# An antibody Fv against tRNA(adenine(34)) deaminase

The target, a tRNA(adenine(34)) deaminase from the Bacteroidota/Chlorobiota group: MTDDDVMMHRCEALGREAAAKGEAPVGAVIVQNGIIISEAQEASKSKQDITCHAEIEAIRLATQKLHNRILSDCELYTTHEPCVMCSYVIRFHRIRRVVYKNASEYLGGDTSSMPVLTTGEVPAHWSKPPVVERWDDAGG

The starting Fv: VH: QVQLVQSGAEVRKPGASVKVSCKASGDTFSNSQISWVRQAPGQGLEWMGSILLSLGRAAYAQKFQGRVTITADESTSTAYMELSSLRSEDTAIYYCARVAPGGPYFDSWGKGTLVTVSS VL: DIQMTQSPSTLSASIGDRVTITCRASEGIYYDLAWYQQKPGKAPKLLIYKTDTLQSGAPSRFSGSGSGTDFTLTISSLQPDDFATYYCQQNYRSSFTFGGGTKLEIK

Folding the sequences together gives this model.
């Protein structure tokens, strides 16, 4: 079992917990150089706030715990492809690598016609996009 | 600039444990990660684990999981590495190193602590 | 773990020579590679990070190149101070493995 597998399985457990509460089954983890900084679940329904996606909740916690808005040595793991909103936030915070399992049916930031997560068609002062990898559930 | 000061050399018998300290000074310490890297005589470098001092949260290399414990005291800016169930092959120089901002590469190193395990 | 293979293990060279040391990763590590110099009895010292970025204070005769799996450290004109052991290190994923080292000796 690789380190990516461990982190993704943790995201899946968080997603199952969110689903048990009536939320979308999304979990996310922020890792800095092998150390888990933050974990989060989808909370948009319970908080009545569309910005409370698992990815954004994890980023909020990570910036608080690290006292730093620049997360350029951090990796984001999530069960689902970040949407265009989450993709903008990911790029703003300069996260270096994103790993996700399930593609989005809607406005996914990697696979849709609006690839905010990966596009080079951004203002010159934006950082380079993260490395984006799709996780293969080879061992379950 | 970060300066890392390590504790002195140790001699232990097999089966014992050892705890090495690494005191950091300079720069914003609370945001620092400290790593432990060892080097057996005539051998290369081997990462053992790291700790984020502000959270006291550590990560470990799989090889050392269960035998190594990395801790921190933020109030004294000191990281500790404890290795248990020592064997002769654990004889090595143990370095602490600061993970650079934007790491994980090691931009400042302690002088090393020799741990000798002999019967 | 990502295995890092350095070659050669030992290299003999003369002052003024151009020296090349290589490092190969067992899987792609993007640009996440660092080079360290270690002299006998001393701690390692960071020379290059992110493949080709020279650490502050390191001599400009050192350069790095590569991507993916194949990486090179080059010394453009060898100086007496450069006789040491050199290590590469991947920092793409945890374990942060080091190569086995290249000992650079005077010919």
């Amino acid at each position: 079992m690789t380190d990516d597998d461990v982190m993704m399985h943790r995201c899946e457990a968080l997603g199952r917990e969110a689903a048990a509460k009536g939320e979308a089954p999304v979990g996310a983890v922020i890792v800095q150089n092998g150390i888990i900084i933050s974990e989060a679940q989808e909370a948009s329904k319970s908080k009545q706030d569309i910005t409370c996606h698992a990815e954004i909740e994890a980023i909020r916690l990570a910036t608080q715990k690290l006292h730093n808005r620049i997360l350029s040595d951090c990796e984001l793991y999530t069960t689902h492809e970040p949407c265009v909103m989450c993709s903008y936030v990911i790029r703003f915070h300069r996260i270096r690598r994103v790993v996700y399992k399930n593609a989005s049916e809607y406005l996914g930031g990697d696979t849709s016609s609006m690839p905010v997560l990966t596009t080079g068609e951004v203002p010159a002062h934006w950082s380079k996009p993260p490395v984006v990898e799709r996780w293969d559930d080879a061992g379950g | 600039q970060v300066q890392l000061v390590q504790s002195g050399a140790e001699v232990r018998k097999p089966g014992a444990s050892v705890k090495v300290s690494c005191k950091a000074s300079g720069d914003t310490f609370s945001n620092s990660q400290i790593s432990w890297v060892r080097q057996a005589p005539g051998q290369g470098l081997e990462w053992m684990g790291s700790i984020l001092l502000s959270l006291g949260r550590a990560a470990y290399a799989q090889k050392f999981q269960g035998r190594v414990t990395i801790t921190a005291d933020e109030s004294t800016s000191t990281a500790y590495m404890e290795l248990s169930s020592l064997r002769s092959e654990d004889t090595a120089i143990y370095y602490c190193a600061r993970v650079a901002p934007g790491g994980p590469y090691f931009d400042s190193w302690g002088k090393g602590t020799l741990v000798t395990v002999s019967s | 773990d990502i295995q890092m293979t350095q070659s050669p293990s030992t290299l003999s060279a003369s002052i003024g020579d151009r020296v090349t040391i290589t490092c190969r990763a067992s899987e792609g590590i993007y640009y996440d590679l660092a080079w360290y110099q270690q002299k006998p009895g001393k701690a390692p010292k960071l020379l290059i990070y992110k493949t080709d970025t020279l650490q502050s204070g390191a001599p400009s005769r050192f350069s790095g190149s590569g991507s993916g799996t194949d990486f090179t450290l080059t010394i453009s004109s060898l100086q007496p101070d450069d006789f040491a052991t050199y290590y590469c290190q991947q920092n793409y994923r945890s374990s942060f493995t080091f190569g086995g080292g290249t000992k650079l000796e005077i010919k």

Numbering runs sequentially along each chain, not by an antibody scheme. Binder residues carry a VH or VL label, and unlabelled residues belong to the target. All structures and binding effects here are predicted from computer models, not measured.

The site centres on a target loop around Asn33 and its neighbouring strands. At the start, VH contacts Gln32, Asn33, Ile35, Ile36 and Lys65. VL reaches Asn33 too, along with Val131 and a charged patch of Asp3, Asp4, Arg96, Arg97 and Glu133.

## Around Asn33 and Ile35

Q: Do VH L53P and VH P104T together bring about stronger binding than the starting design's?

A: Yes, stronger binding is predicted. VH position 53 has no steady target contact as leucine or proline. VH Pro104 rests against Asn33, whereas threonine rests against Arg96. New contacts appear nearby: the backbones of VH Gly102 and VH Gly103 hydrogen-bond to Ser72 and Asn33 respectively, and VH Leu55 meets Ile37. Proline restricts a backbone, so moving it may let these loops settle differently, though neither swap can be credited alone. Both are carried forward in the best design so far.

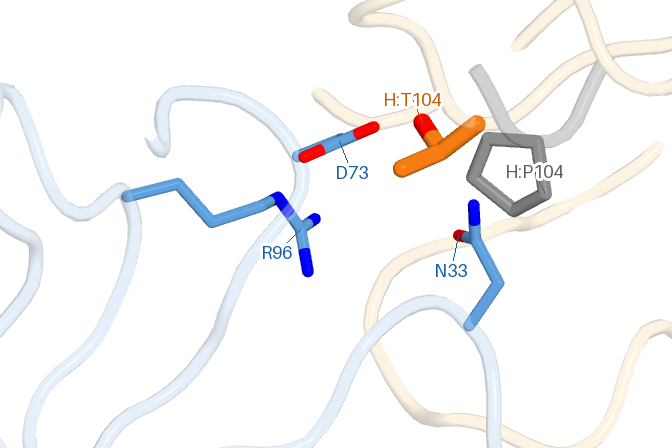
VH P104T near target Asn33, Asp73 and Arg96, with the old side chain gray, the new one orange and target residues blue. In every panel, a dashed line is a polar contact in that particular model; some don't hold up in repeat predictions, and the text doesn't count them.

Q: What's the verdict on VH L52E with VL S95T?

A: Unfavourable, with much weaker predicted binding. VH Leu52 lightly brushes Gln32, Ile35, Ile37 and Leu66, and the backbone of VL Ser95 hydrogen-bonds to Asp3. The mutant has no reliable modelled placement. A carboxylate could be costly in such greasy surroundings, but the threonine may also contribute. Neither swap is kept.

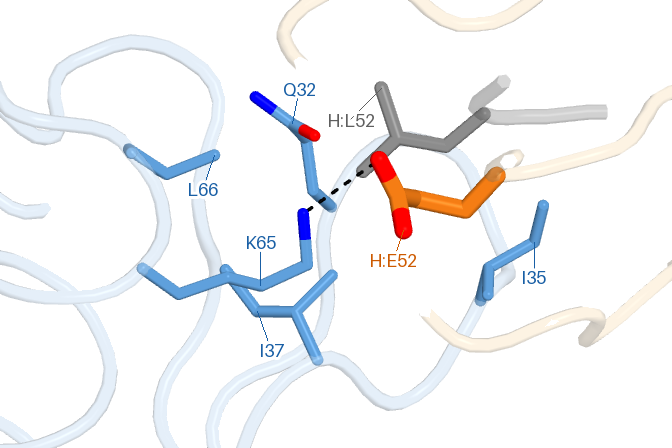
VH L52E beside target Gln32, Ile35, Ile37, Lys65 and Leu66.

Q: What would you predict for target engagement with VH L55I and VL F96W?

A: Probably weaker engagement. VH Leu55 lies against both Ile37 and Lys65, while isoleucine, which branches closer to the backbone, keeps only Ile37. VL position 96 touches Asn33 with either ring. The lost Lys65 contact is a plausible cause, although the bulkier tryptophan cannot be cleared. Both are dropped.

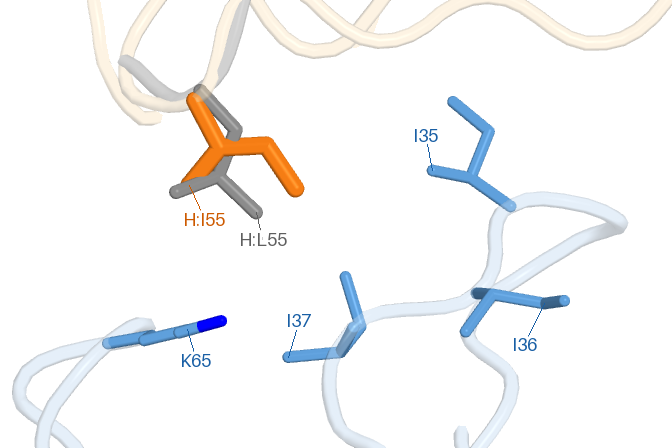
VH L55I with target Ile35, Ile36, Ile37 and Lys65.

Q: Does VL N91Q bind more strongly than the best design so far?

A: No; predicted binding is about equal. Both residues hydrogen-bond to Arg96 through their backbone, a bond that needs no particular side chain. The longer glutamine also leans on Asn33, and VL Ser94 comes against Asp3, without evident benefit. Asparagine stays.

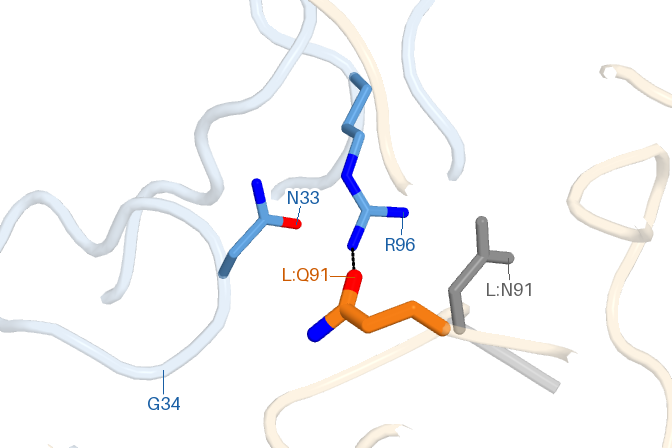
VL N91Q near target Asn33, Gly34 and Arg96.

Q: What's the verdict on VH R57Q?

A: Neutral, with computed binding essentially unchanged. VH Arg57 lies along Ile35 and hydrogen-bonds to the backbone of Ile36, whereas glutamine only grazes the two. Those contacts may be worth little, or removing a positive charge near Lys65 may offset their loss. Arginine is retained.

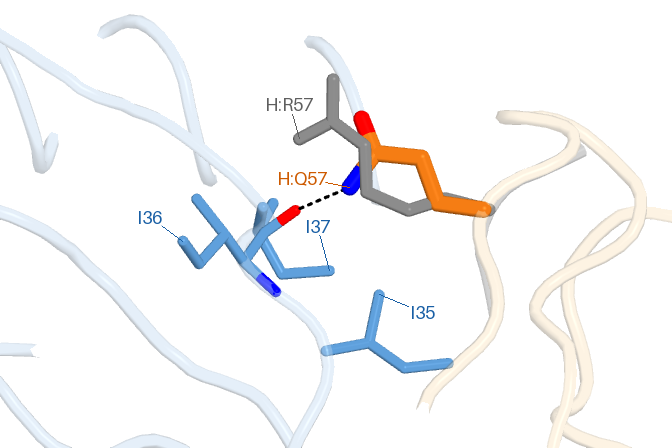
VH R57Q alongside target Ile35, Ile36 and Ile37.

Q: What consequence would you expect from VH L52W?

A: Probably far weaker engagement. Leucine's light touches on Gln32, Ile35, Ile37 and Leu66 might suggest space to fill, yet with tryptophan no convincing complex emerges. As this swap stands alone, position 52 clearly matters in the model, perhaps because there is too little room for a double ring. Leucine stays.

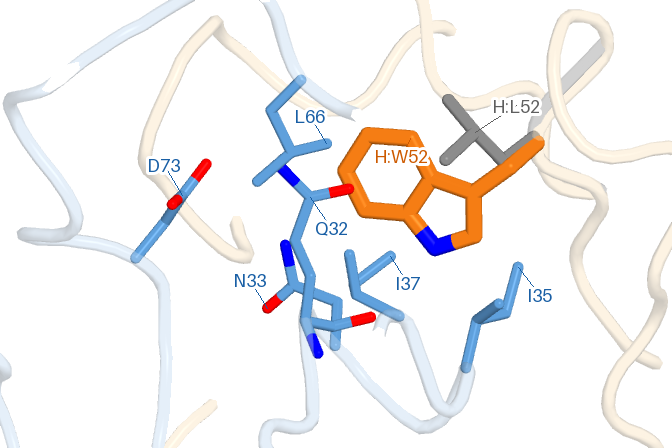
VH L52W laid onto the earlier design's pose, with target Gln32, Asn33, Ile35, Ile37, Leu66 and Asp73.

Q: Do VH Q33A and VH T104K strengthen binding?

A: No, binding weakens in the model. VH Gln33 hydrogen-bonds to both the backbone and side chain of Gln32 and sits against Ile35; alanine merely skims Asn33. VH Lys104 keeps threonine's contact with Arg96, adds Asp73 and forms a salt bridge with Glu75, but it also brings positive charge close to Arg96. The VH Gly103 bond to Asn33 disappears. Lost hydrogen bonds and repulsion may together outweigh the new bridge. The pair is discarded.

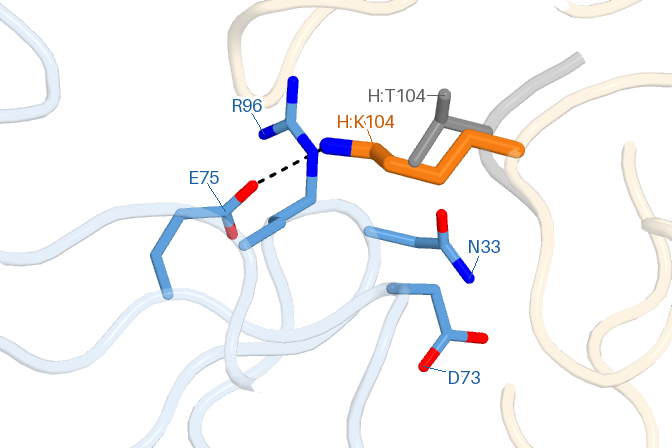
VH T104K among target Asn33, Asp73, Glu75 and Arg96.

## VL and the charged patch

Q: What's the verdict on VL S95K?

A: Favourable: predicted binding improves. Serine engages Asp3 through a backbone hydrogen bond. Lysine instead lays its side chain against Asp3 and forms a salt bridge with it, while neighbouring VL Ser94 gains a hydrogen bond to Glu75. A long, positive side chain seems well suited to the acidic start of this target helix. This mutant becomes the best design so far.

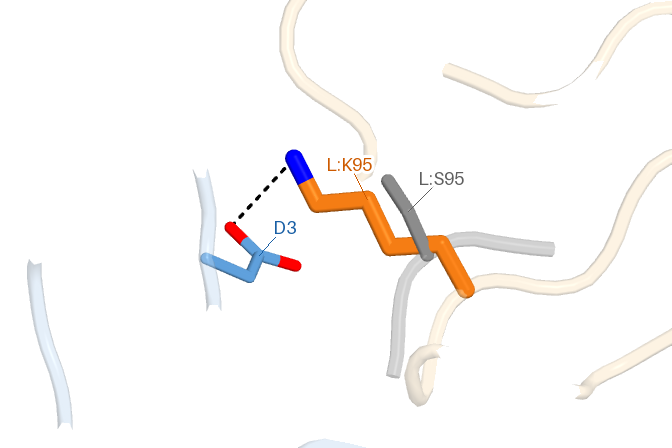
VL S95K next to target Asp3.

Q: How would you expect VL Y31T to affect engagement?

A: Probably no real change. VL Tyr31 only just reaches Lys128, and threonine makes no lasting contact. Elsewhere, VL Arg93 settles against Arg97. The ring appears to contribute little at this edge of the site, but the swap offers no clear gain and is not adopted.

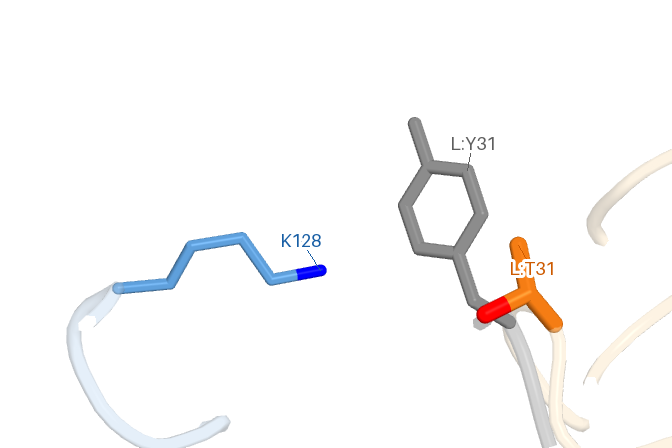
VL Y31T near target Lys128.

Q: Do VL Y30H and VL Y92E give stronger binding than the best design so far?

A: No, weaker binding is predicted. Histidine preserves VL Tyr30's contact with Val131. VL Tyr92, however, hydrogen-bonds to Arg97 and Glu133, lies against both and Val131, and bonds to Arg96 through its backbone. Glutamate keeps only a faint touch on Arg96. Three other contacts also go: VH Leu55 with Lys65, the VL Asn91 hydrogen bond to Asn33, and VL Lys95's packing against Asp3. Losing the Tyr92 ring from VL is the likelier cause, despite nearby arginines that might seem to welcome an acid, but the swaps are not separated. Neither is kept.

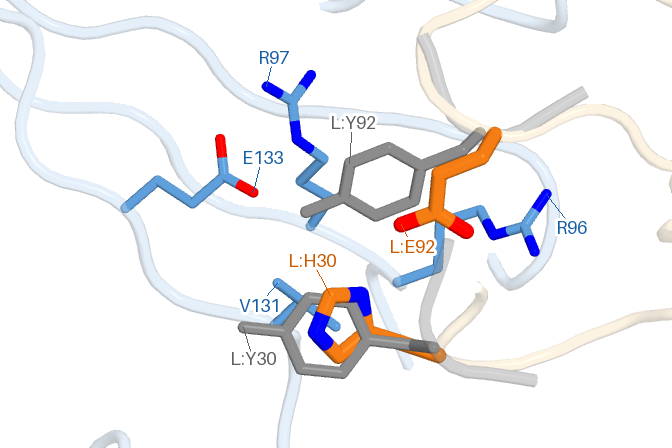
VL Y92E and VL Y30H with target Arg96, Arg97, Val131 and Glu133.

Q: What's the verdict on VL R93Y?

A: Strongly unfavourable, with much weaker computed binding. VL Arg93 forms salt bridges with Asp4 and Glu133, despite lying near the positive Arg97. With tyrosine, the model finds no dependable way to seat the Fv. A neutral ring cannot replace those bridges, which suggests that they matter more than the repulsion. Arginine stays.

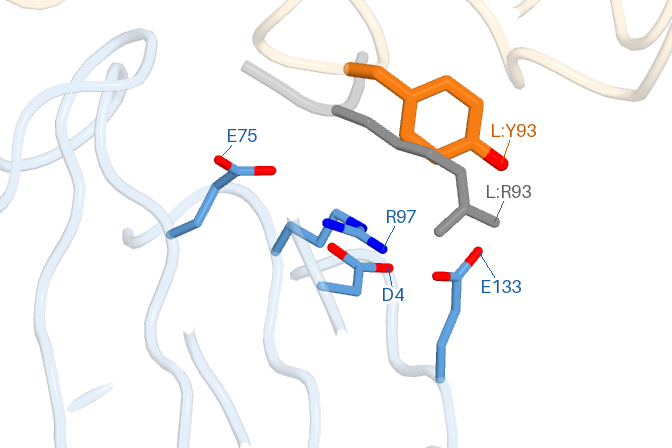
VL R93Y laid onto the earlier design's pose, with target Asp4, Glu75, Arg97 and Glu133.

## Across the VH and VL loops

Q: What would you predict for VH Q33N with VH G102N?

A: Probably about the same engagement. The shorter VH Asn33 loses glutamine's hydrogen bonds to Gln32 and only brushes the target's Asn33 and Ile35. VH Gly102 bonds through its backbone to Ser72 and Asp73; asparagine keeps the Ser72 bond, adds one to Asn68 and touches Ile70. VH Thr104 also meets Asp73, and VL Arg93 meets Arg97. Gains and losses may cancel. The pair is not carried forward.

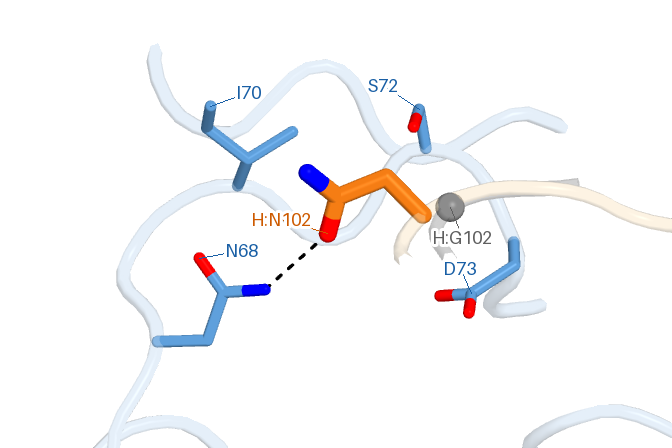
VH G102N with target Asn68, Ile70, Ser72 and Asp73.

Q: Do VH A59P and VL Y30R bring about stronger binding?

A: No, predicted binding falls sharply. VH Ala59 sits against Gly34 and VL Tyr30 against Val131, but the mutant has no trustworthy modelled arrangement. Proline could distort the VH backbone, and arginine may be a poor partner for a nonpolar valine. Either could be responsible, and both are dropped.

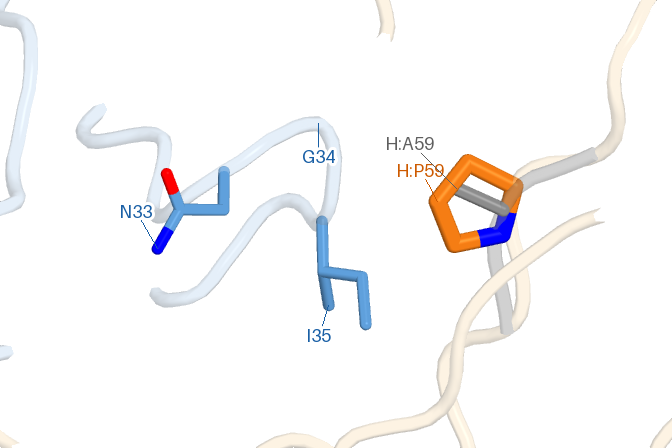
VH A59P laid onto the earlier design's pose, beside target Asn33, Gly34 and Ile35.

Q: What's the verdict on VH L52G with VL Y92F?

A: Unfavourable, and by a large predicted margin. Glycine removes the side chain that brushes Gln32, Ile35, Ile37 and Leu66. Phenylalanine removes the hydroxyl available for VL Tyr92's hydrogen bonds to Arg97 and Glu133. The complex cannot be placed with confidence, so the new contacts are unknown and the hydroxyl's own worth remains unsettled. Neither swap is retained.

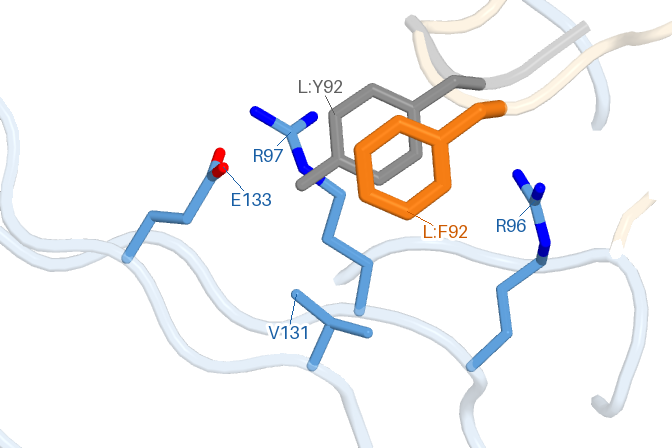
VL Y92F near target Arg96, Arg97, Val131 and Glu133.

## CDR-H2 beside Ile37 and Lys65

Q: What would you expect VH L55F to do to engagement?

A: Probably weaken it. Phenylalanine touches Ile37 and Lys65 just as leucine does, but VH Arg57 loses a hydrogen bond to the backbone of Ile37. The ring may nudge the loop out of position; reaching the same partners need not mean fitting equally well. Leucine stays.

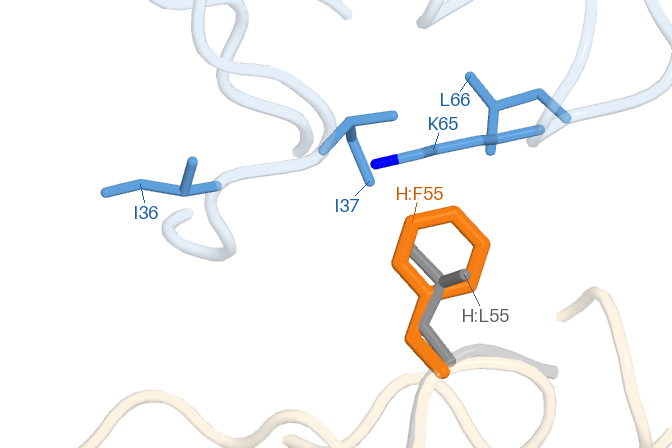
VH L55F with target Ile36, Ile37, Lys65 and Leu66.

Q: Does VH L55Y bind more strongly than the best design so far?

A: No, it is predicted to bind far more weakly. Leucine's fit against Ile37 and Lys65 gives way to an uncertain placement of the Fv. Tyrosine adds a polar hydroxyl to a ring that already seems awkward here, though no contacts are available to confirm that explanation. The swap is dropped.

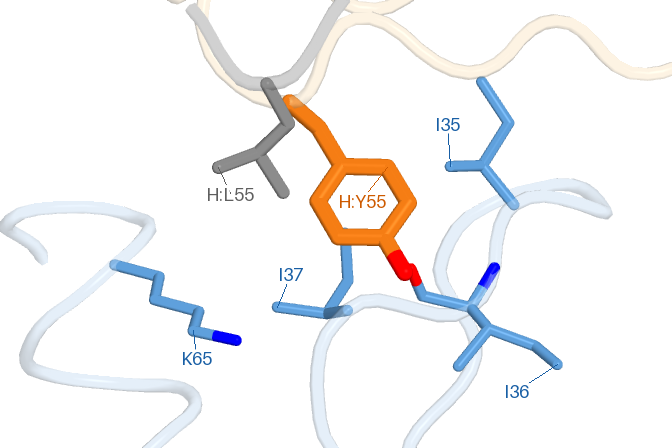
VH L55Y laid onto the earlier design's pose, with target Ile35, Ile36, Ile37 and Lys65.

Q: What's the verdict on VH L52S with VH S54L?

A: Unfavourable, with much weaker modelled binding. VH Ser52 rests on Ile35, replacing leucine's wider spread of light contacts. VH Leu54 lies against Leu66 and His67, where serine only grazes Lys65. Meanwhile VH Arg57 loses its bond to the Ile37 backbone and VH Ala59 leaves Gly34. Shifting bulk along the loop may unseat it, although the swaps cannot be judged separately. Both are discarded.

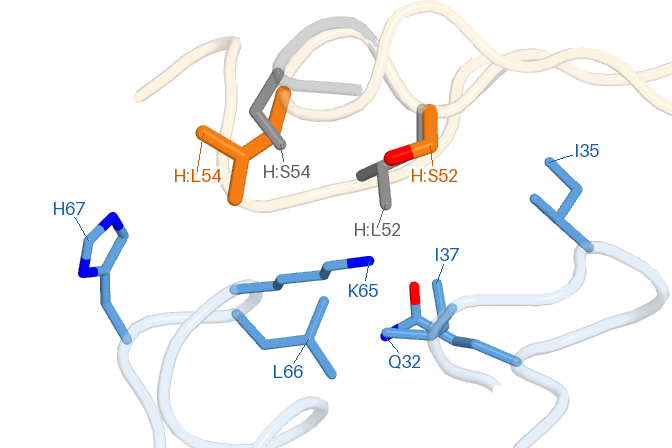
VH L52S and VH S54L among target Gln32, Ile35, Ile37, Lys65, Leu66 and His67.

## The whole interface

The best design overall carries VH L53P, VH P104T and VL S95K. It is predicted to bind far better than the start, with moderate confidence in its modelled interface.

Its sequence: VH: QVQLVQSGAEVRKPGASVKVSCKASGDTFSNSQISWVRQAPGQGLEWMGSILPSLGRAAYAQKFQGRVTITADESTSTAYMELSSLRSEDTAIYYCARVAPGGTYFDSWGKGTLVTVSS VL: DIQMTQSPSTLSASIGDRVTITCRASEGIYYDLAWYQQKPGKAPKLLIYKTDTLQSGAPSRFSGSGSGTDFTLTISSLQPDDFATYYCQQNYRSKFTFGGGTKLEIK

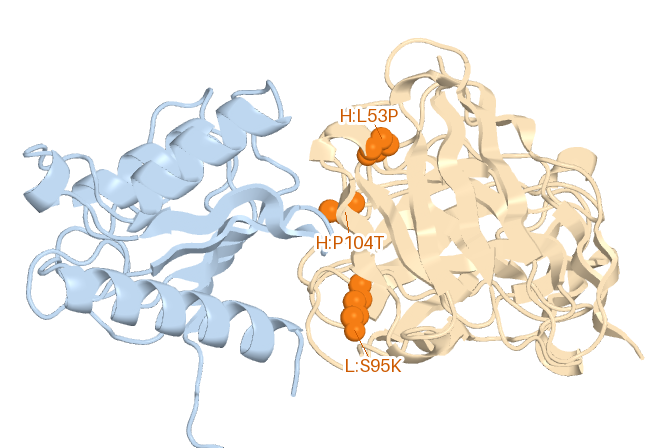
The final complex, with the target pale blue, the binder pale orange and side chains that differ from the start as orange spheres.

On the VL side, the predictions favour positive side chains facing the target's acids: VL Lys95 for Asp3, and VL Arg93 for Asp4 and Glu133. They also favour keeping VL Tyr92 across Arg97, Val131 and Glu133, although it is only changed alongside other swaps. VL Asp32 pairs with Arg96 but goes untested.

On the VH side, they favour leucine at positions 52 and 55, against the largely nonpolar surface around Ile35 and Ile37. Every mutant that replaces either fares worse, even though VH Leu52 touches the target only lightly. VH Pro53 and VH Thr104 are favoured as a pair, accompanied by backbone hydrogen bonds from CDR-H3 to Asn33, Ser72 and Asp73. VH Gln33 supplies an amide long enough to reach Gln32, though its loss may be offset elsewhere.

VH position 57 and VL positions 31 and 91 tolerate the swaps tried without clear gain. The predictions argue against bulky rings at VH positions 52 and 55, against trading VL Arg93 for a neutral aromatic, and against accepting a new contact at the cost of those that already hold the loops in place.